Interviewer: The target is a type I restriction modification DNA specificity domain protein from Eubacteriales.

Target sequence: MELLLEQISQITHGVVLNRIKPKVQSEGIEYPILSISQLLDEENGITDYEVPSVFVDKKKVGNLNLAREHSIVIGLTSFHRAAVLEKQHEGKIIPSNFVSIEFHNGIMDPYYFAWYFNEHPEIKLQRAIAIQGNSSVKVLSIHMIRQLMIECPDLATQMSIGKLYYYQKRKRLLLMERMKLEKSVLSEEMMQYLKKL

Starting binder: MSSVEFLRELLQRDFGEKIEDKDAKIDPIEYMFLKEMKSDANKMMAKRDLLDKKEQKELKEILKKAEKLIKRYEKQ

Computed backbone of the complex, before any changes:
């Protein structure tokens, strides 16, 4: 069964950072911010990246879009993929180069959606059709995202696919670490061989 | 971040709740991933001369936890 994404979720644009700044920085509240570079670093096994922050006008704290564990973010200006936010991102401001997606209870597994959006040919087709109707093709629009049709099998099927997708990405990280270890072992062996001369 | 610390963090992130909840079941996909982690931990242990004493202790802890979860699956 295909469902319209905006009917099964709350889709929220990220915050324009300039609009939430305090007049006096010392009177604001500091919040960490999510960035595309953090998401890219995590895909490459880098977890000790820098997390920038901004000060927020106390009167505008209610206008924030804050990251929650298992929310989806999609980069609008770049990083045109869906990422499921994990615990380390909780409470970060989601800036305006993202959209965030919160699914209604029991409708969609977030890792299934991330797989579907990122890899399924039907999404590539829907994006291609939307681009043909627009003169500017380098930026995803929130309107296009709201209009996506998503295949929604039963939740058990979604969870099975989502778990496979999750562990596919984890296995990639494990393999990258294995390669680093093997290189280090071989380097040590070459150094020991040289010392025996 | 060291390879031992990476493996410890991965185990904790993916299986930490199941380590604490002895009634939690392990599914076949988790079992396969746990066997991969155990295999990697054993490779690191075979080269323990490259590890400091703290890393060797952490690696033994990783192996213990992974084996416990693997045995849980095999008894299900």
């Amino acid at each position: 069964m295909e469902l319209l994404l905006e009917q099964i979720s709350q889709i929220t644009h990220g915050v324009v950072l300039n609009r939430i700044k305090p007049k006096v920085q010392s009177e604001g509240i500091e919040y960490p911010i999510l960035s595309i570079s953090q998401l890219l670093d995590e895909e490459n096994g880098i977890t000790d990246y820098e997390v920038p922050s901004v000060f927020v006008d106390k009167k505008k704290v209610g206008n924030l879009n804050l990251a929650r564990e298992h929310s989806i973010v999609i980069g609008l200006t770049s990083f045109h993929r869906a990422a499921v936010l994990e615990k380390q991102h909780e409470g970060k401001i989601i800036p305006s180069n993202f959209v965030s997606i919160e699914f209604h209870n029991g409708i969609m597994d977030p890792y299934y959606f991330a797989w579907y959006f990122n890899e399924h040919p039907e999404i590539k087709l829907q994006r291609a059709i939307a681009i043909q109707g627009n003169s500017s093709v380098k930026v995803l629009s929130i309107h296009m995202i709201r209009q996506l049709m998503i295949e929604c099998p039963d939740l058990a099927t979604q969870m099975s696919i989502g778990k496979l997708y999750y562990y596919q990405k984890r296995k990639r990280l494990l393999l990258m670490e294995r390669m680093k270890l093997e290189k280090s072992v071989l380097s040590e062996e070459m150094m020991q061989y040289l010392k025996k001369l | 971040m060291s390879s031992v610390e990476f493996l410890r963090e991965l185990l904790q992130r993916d299986f930490g709740e199941k380590i604490e909840d002895k009634d939690a079941k392990i599914d076949p996909i988790e079992y396969m991933f746990l066997k991969e982690m155990k295999s990697d931990a054993n490779k690191m242990m075979a080269k323990r001369d490259l590890l400091d004493k703290k890393e060797q202790k952490e690696l033994k802890e990783i192996l213990k936890k992974a084996e416990k979860l693997i045995k849980r699956y095999e008894k299900q």

Designer: All structures and effects on binding here come from a prediction model, not from laboratory measurement.

Interviewer: What does S3V+L50Y do to the binder?

Designer: Computed binding goes down. In the parent, S3 in helix 1 hydrogen-bonds to target E177, and L50 in helix 2 lies against target V185 and E188. Valine cannot make that bond and tyrosine needs more room, but the variant has no reliable placement, so neither swap can be singled out.

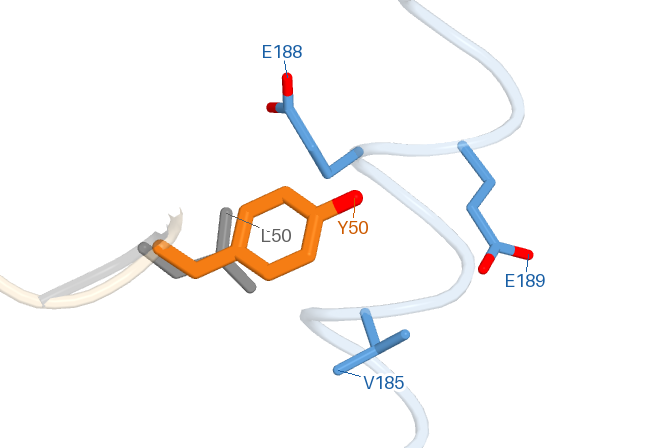
L50Y overlaid on the parent's pose near target V185, E188 and E189, with the old side chain gray, the new one orange and target residues blue. The close-ups each come from a single predicted structure, whose polar contacts are dashed; the description keeps to bonds found in a majority of the models.

Interviewer: And L7F+E30Y+D40R?

Designer: It is a poorer predicted binder, with no settled pose. Binder L7 only grazes target L174, but E30 and D40 in helix 2 form salt bridges with target K163 and R178. Both acids disappear, and the new arginine might repel target R178.

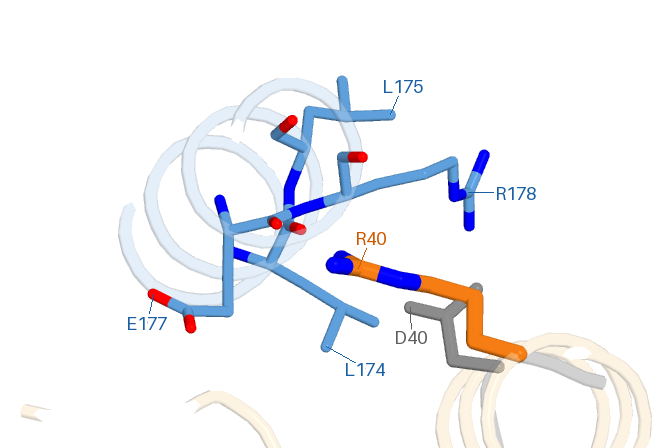
D40R overlaid on the parent's pose, with target L174, L175, E177 and R178.

Interviewer: What about S2Y+F15K+I29V?

Designer: Predicted affinity is lower, and the docking is uncertain. Binder S2 and F15 make only glancing contact, while I29 nestles against target K163, L164 and Y167. Valine may fill that space less well, and lysine adds charge near an already basic surface.

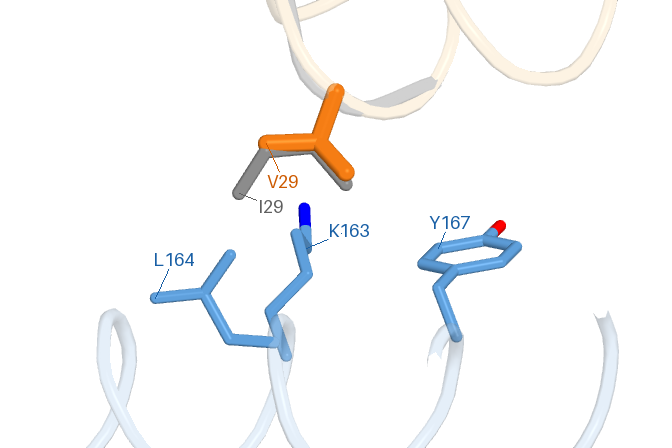
I29V overlaid on the parent's pose, with target K163, L164 and Y167.

Interviewer: How does E30K+K43A fare?

Designer: A predicted loss. Alanine removes binder K43's positive charge from beside target R178, but E30K puts a lysine where an acid paired with target K163. That reversal may be the greater cost, though there is no dependable pose to check.

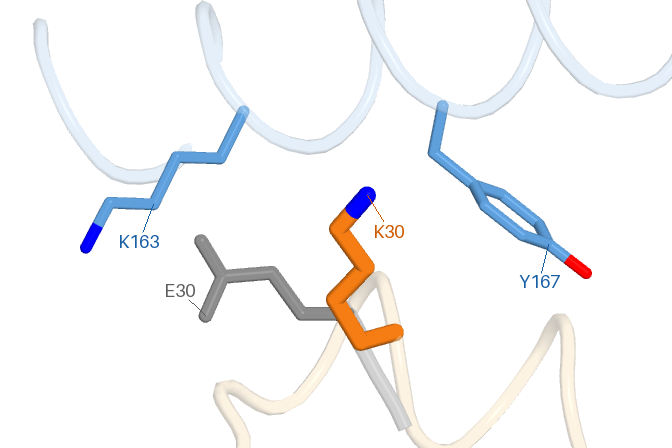
E30K with target K163 and Y167.

Interviewer: And R13A+E30Q+F33Y?

Designer: The predicted effect is negative, and the placement is unclear. Binder R13 and E30 give up the charges that paired with target E86 and K163. Binder F33 sits among target Y167, R170, K171 and L174, where an added hydroxyl may be awkward to bury.

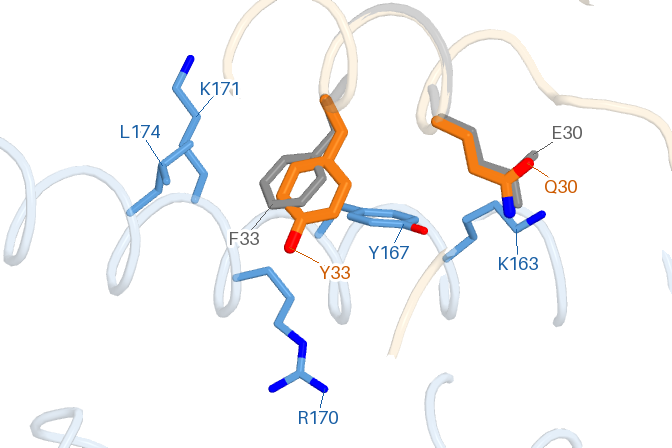
F33Y and E30Q overlaid on the parent's pose, with target K163, Y167, R170, K171 and L174.

Interviewer: What happens with F6D+K47Q?

Designer: Computed binding drops, with no trustworthy pose. Binder F6 covers target L173, L174 and E177, and K47 rests on target V185. Aspartate offers the leucines little nonpolar surface and could repel target E177.

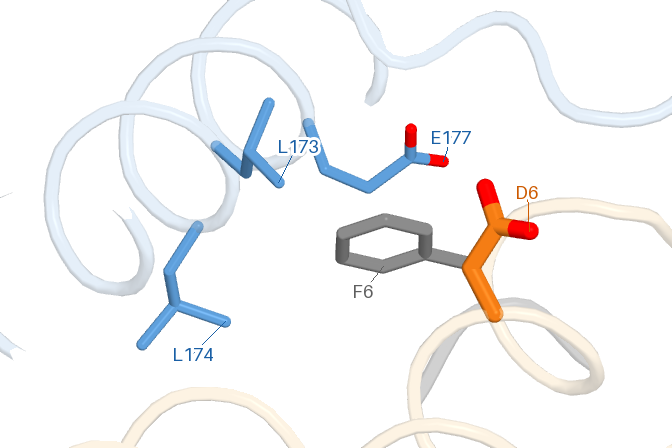
F6D overlaid on the parent's pose, with target L173, L174 and E177.

Interviewer: And D14S+F33E?

Designer: This is a poorer predicted binder. Binder D14 hydrogen-bonds to target Y166 and pairs with target R170, a salt bridge serine cannot make. Glutamate at 33 has basic target neighbours but cannot replace the ring's broad contact. With the pose unresolved, either could matter.

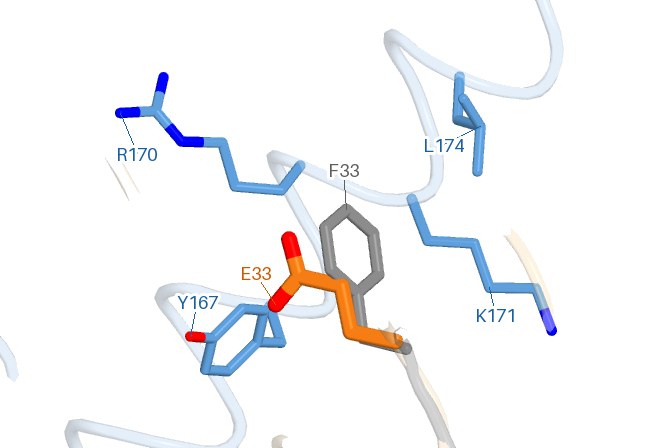
F33E overlaid on the parent's pose, with target Y167, R170, K171 and L174.

Interviewer: What about E36R+K43L+L50Y?

Designer: Predicted affinity is lower, so the starting design remains the parent. Binder E36 bridges target K171 and R178, and arginine there would face like charges. No firm pose emerges to show what the binder's new L43 and Y50 contribute.

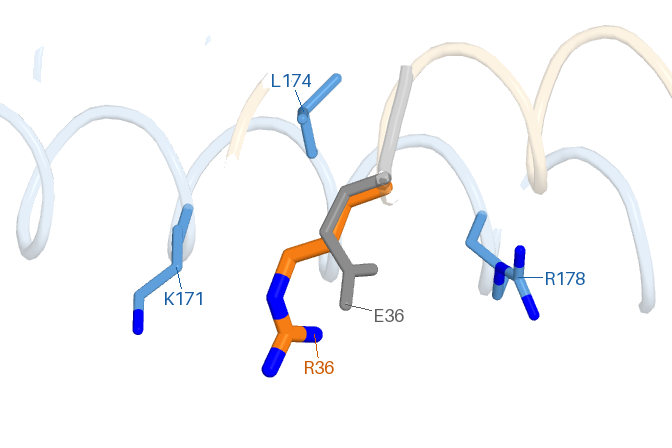
E36R with target K171, L174 and R178.

Interviewer: And F6R+L10Y+D40I?

Designer: A large predicted gain, and this becomes the parent. Where binder F6 offered only a nonpolar ring, R6 forms a salt bridge with target E177 and hydrogen-bonds to the backbone of target G45, though it lies near target K180. Binder L10 touched target R170, whereas Y10 covers target L173 and L174, which F6 used to contact.

In helix 2, I40 trades the salt bridge with target R178 for nonpolar contact with that side chain and still touches target L174. Binder M37 now reaches that leucine too, while binder L50 loses its contacts. The swaps may cooperate, with tyrosine taking over the leucine patch as arginine supplies polar bonds.

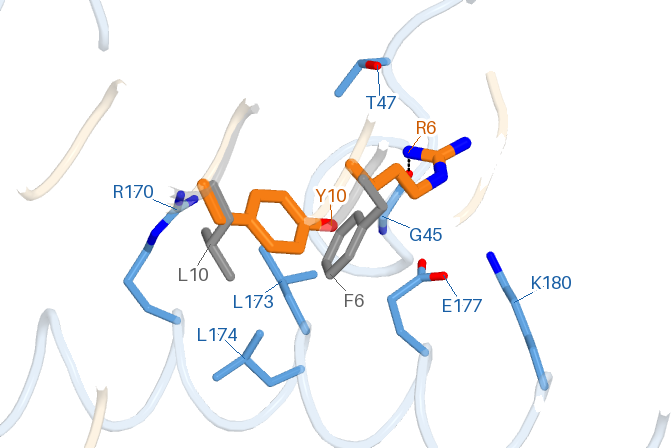
F6R and L10Y with target G45, T47, R170, L173, L174, E177 and K180.

Interviewer: From that parent, what does R6E+Y10M do?

Designer: Computed binding goes down. Binder M10 still touches target L173 and L174, but E6 loses the bond to target G45 and sets a negative charge beside target E177. The reversal is a plausible cause, although losing the ring may also count.

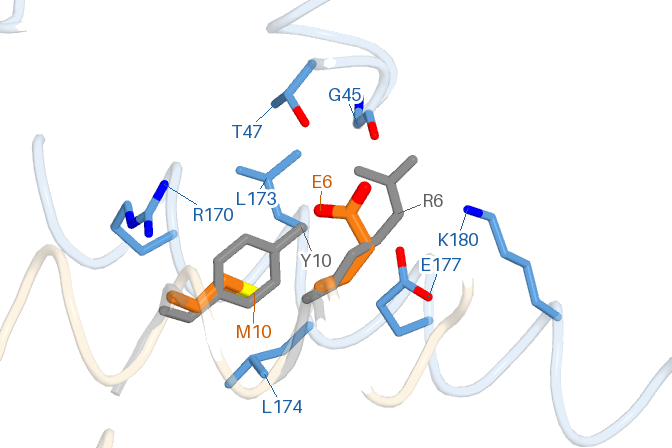
R6E and Y10M with target G45, T47, L173, L174 and E177.

Interviewer: And Y10L+I40D?

Designer: Predicted affinity is far lower, and the binder has no clear placement. This is the starting design with only F6R retained, so arginine alone is not enough. It seems to need binder Y10, I40 or both around target L174.

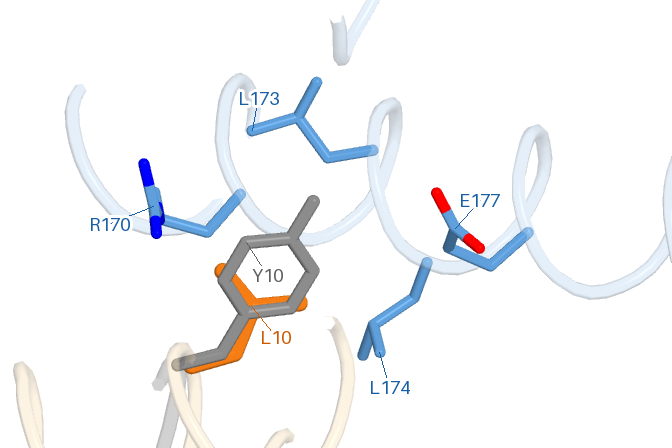
Y10L with target R170, L173, L174 and E177.

Interviewer: What about S2N+K43E+E67K?

Designer: Computed binding is essentially unchanged, so the parent stays. Binder positions 2 and 67 make no lasting target contact before or after. E43 turns a like-charge encounter with target R178 into a salt bridge, and binder R6 and S39 gain hydrogen bonds to target T47 and R178. The contacts don't explain the lack of benefit.

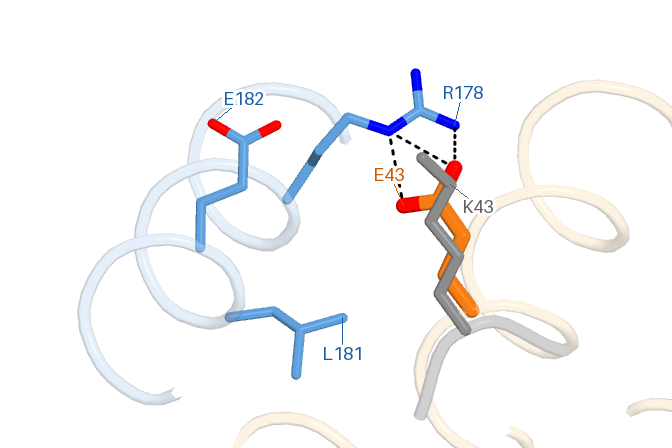
K43E with target R178, L181 and E182.

Interviewer: And R6F+E36D+D49K?

Designer: A large predicted loss. Binder F6 returns to the target's leucine patch, giving up arginine's salt bridge and hydrogen bond, while binder Y10 leaves target L174 and picks up target R170. Perhaps the two rings compete. The shorter binder D36 also pairs with target K171 instead of R178 and loses target L174. Binder position 49 stays clear of the interface.

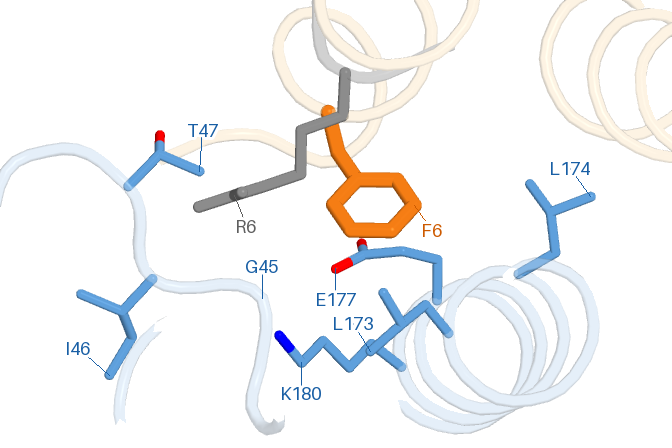
R6F with target G45, T47, L173, L174 and E177.

Interviewer: How about F33D+E36D+I40D?

Designer: The predicted effect is strongly negative, with no credible pose. All three parent residues touch target L174 from helix 2. Aspartates might seem suited to nearby target R170, K171 and R178, but they are probably too short and polar to cover the leucine.

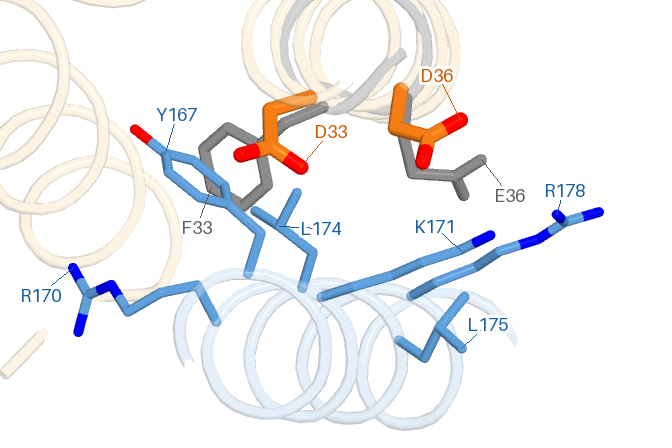
F33D and E36D overlaid on the parent's pose, with target Y167, R170, K171, L174 and R178.

Interviewer: And R6M+F33S+K47V?

Designer: It is a much poorer predicted binder, and its position is uncertain. Methionine cannot reproduce binder R6's salt bridge to target E177, serine removes the ring beside target Y167, and valine shortens the side chain facing target V185. Their separate costs are unknown.

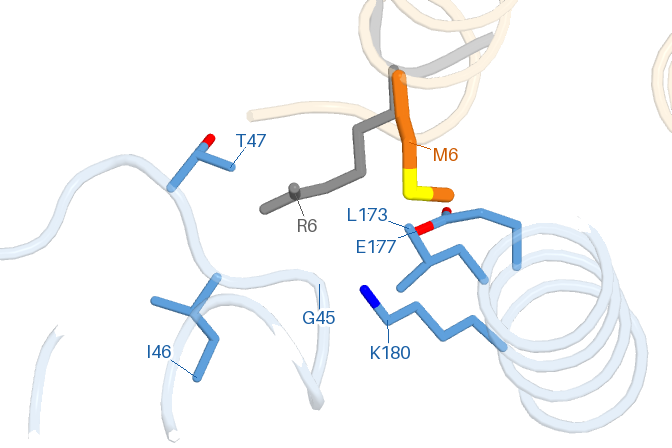
R6M overlaid on the parent's pose, with target G45, T47, L173 and E177.

Interviewer: What does R6E+K43E+K47L give?

Designer: Predicted affinity is lower. Binder E43 pairs with target R178, and L47 adds target L181 to the existing V185 contact. Binder E6 finds a hydrogen bond to target T47 but again faces target E177 with a like charge, which I suspect outweighs the additions.

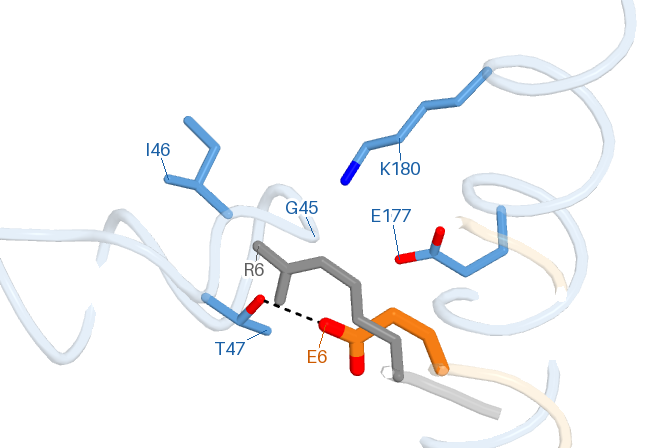
R6E with target G45, I46, T47, E177 and K180.

Interviewer: And R13E+K43E+M44T?

Designer: The predicted effect is about neutral, and the parent is kept. Binder E13 and E43 replace like-charge contacts with salt bridges to target R170 and R178. Meanwhile binder T44 only brushes target L181, which methionine lay against, and binder Y10 loses target L173. These changes may cancel.

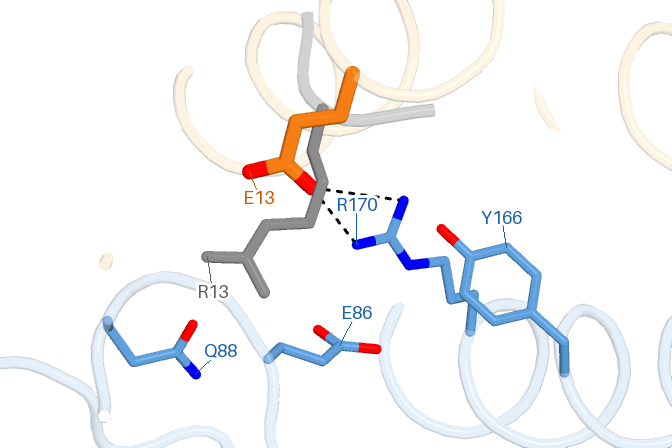
R13E with target E86, Q88, Y166 and R170.

Interviewer: What about K47L+L50Y?

Designer: Computed binding goes up, and both swaps are kept. Binder K47 touched target V185, whereas L47 settles against target L181 and E182. Binder L50 had no stable contact in this parent, but Y50 reaches target V185, E188 and E189 and hydrogen-bonds to the last. Binder R6 also moves its hydrogen bond from target G45 to T47.

The pair seems to secure the end of helix 2. Each swap appeared earlier in variants with predicted losses, so their value may depend on the rest of the binder.

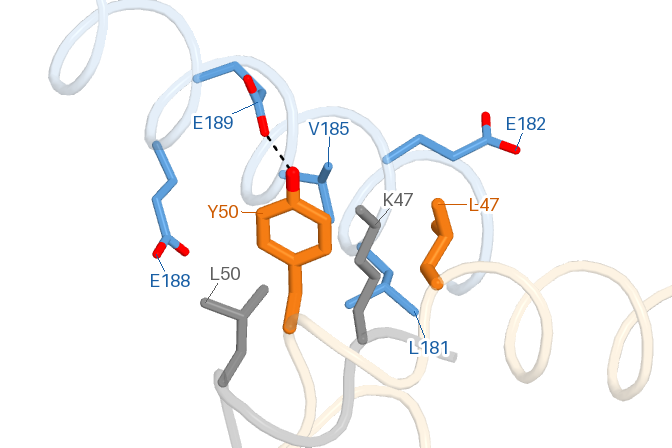
L50Y and K47L with target L181, E182, V185, E188 and E189.

Interviewer: Which design is best overall?

Designer: That one, carrying F6R+L10Y+D40I+K47L+L50Y. It is a far better predicted binder than the start, with a confidently modelled interface.

Final binder: MSSVERLREYLQRDFGEKIEDKDAKIDPIEYMFLKEMKSIANKMMALRDYLDKKEQKELKEILKKAEKLIKRYEKQ

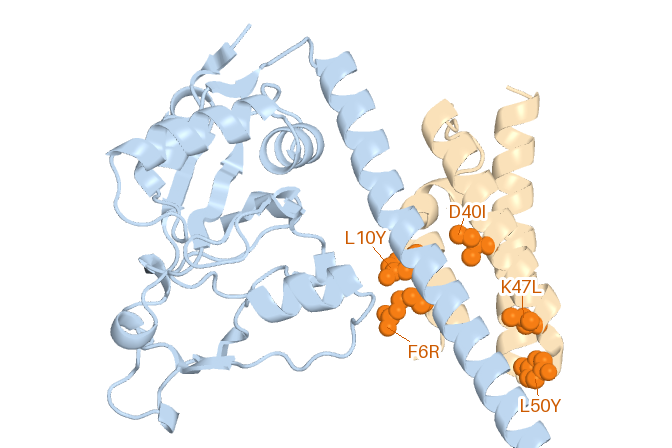
The final complex, with the target pale blue, the binder pale orange and side chains that differ from the start as orange spheres.

Interviewer: What does this target want from a binder?

Designer: The predictions favor nonpolar cover along the target's helical face, especially around L174, supplied by binder Y10, F33, M37 and I40. Binder I29 continues it at target L164 and Y167, and M44 and L47 at target L181. Beyond them, binder Y50 offers a ring to target V185 and a hydrogen bond to target E189.

Around that strip, they favor arginine at binder position 6 for target E177, provided it has that nonpolar support. The best design also keeps acids at binder positions 14, 27, 30 and 36, facing target R170, K163 and K171.

They disfavor variants with an acid at binder position 6, a base at 30 or 36, or a replacement for F33, though those swaps always came with others. Extra salt bridges from binder positions 13 and 43 bring no net predicted gain in the variants tried, so matching charges appears to be no substitute for covering the target's leucines.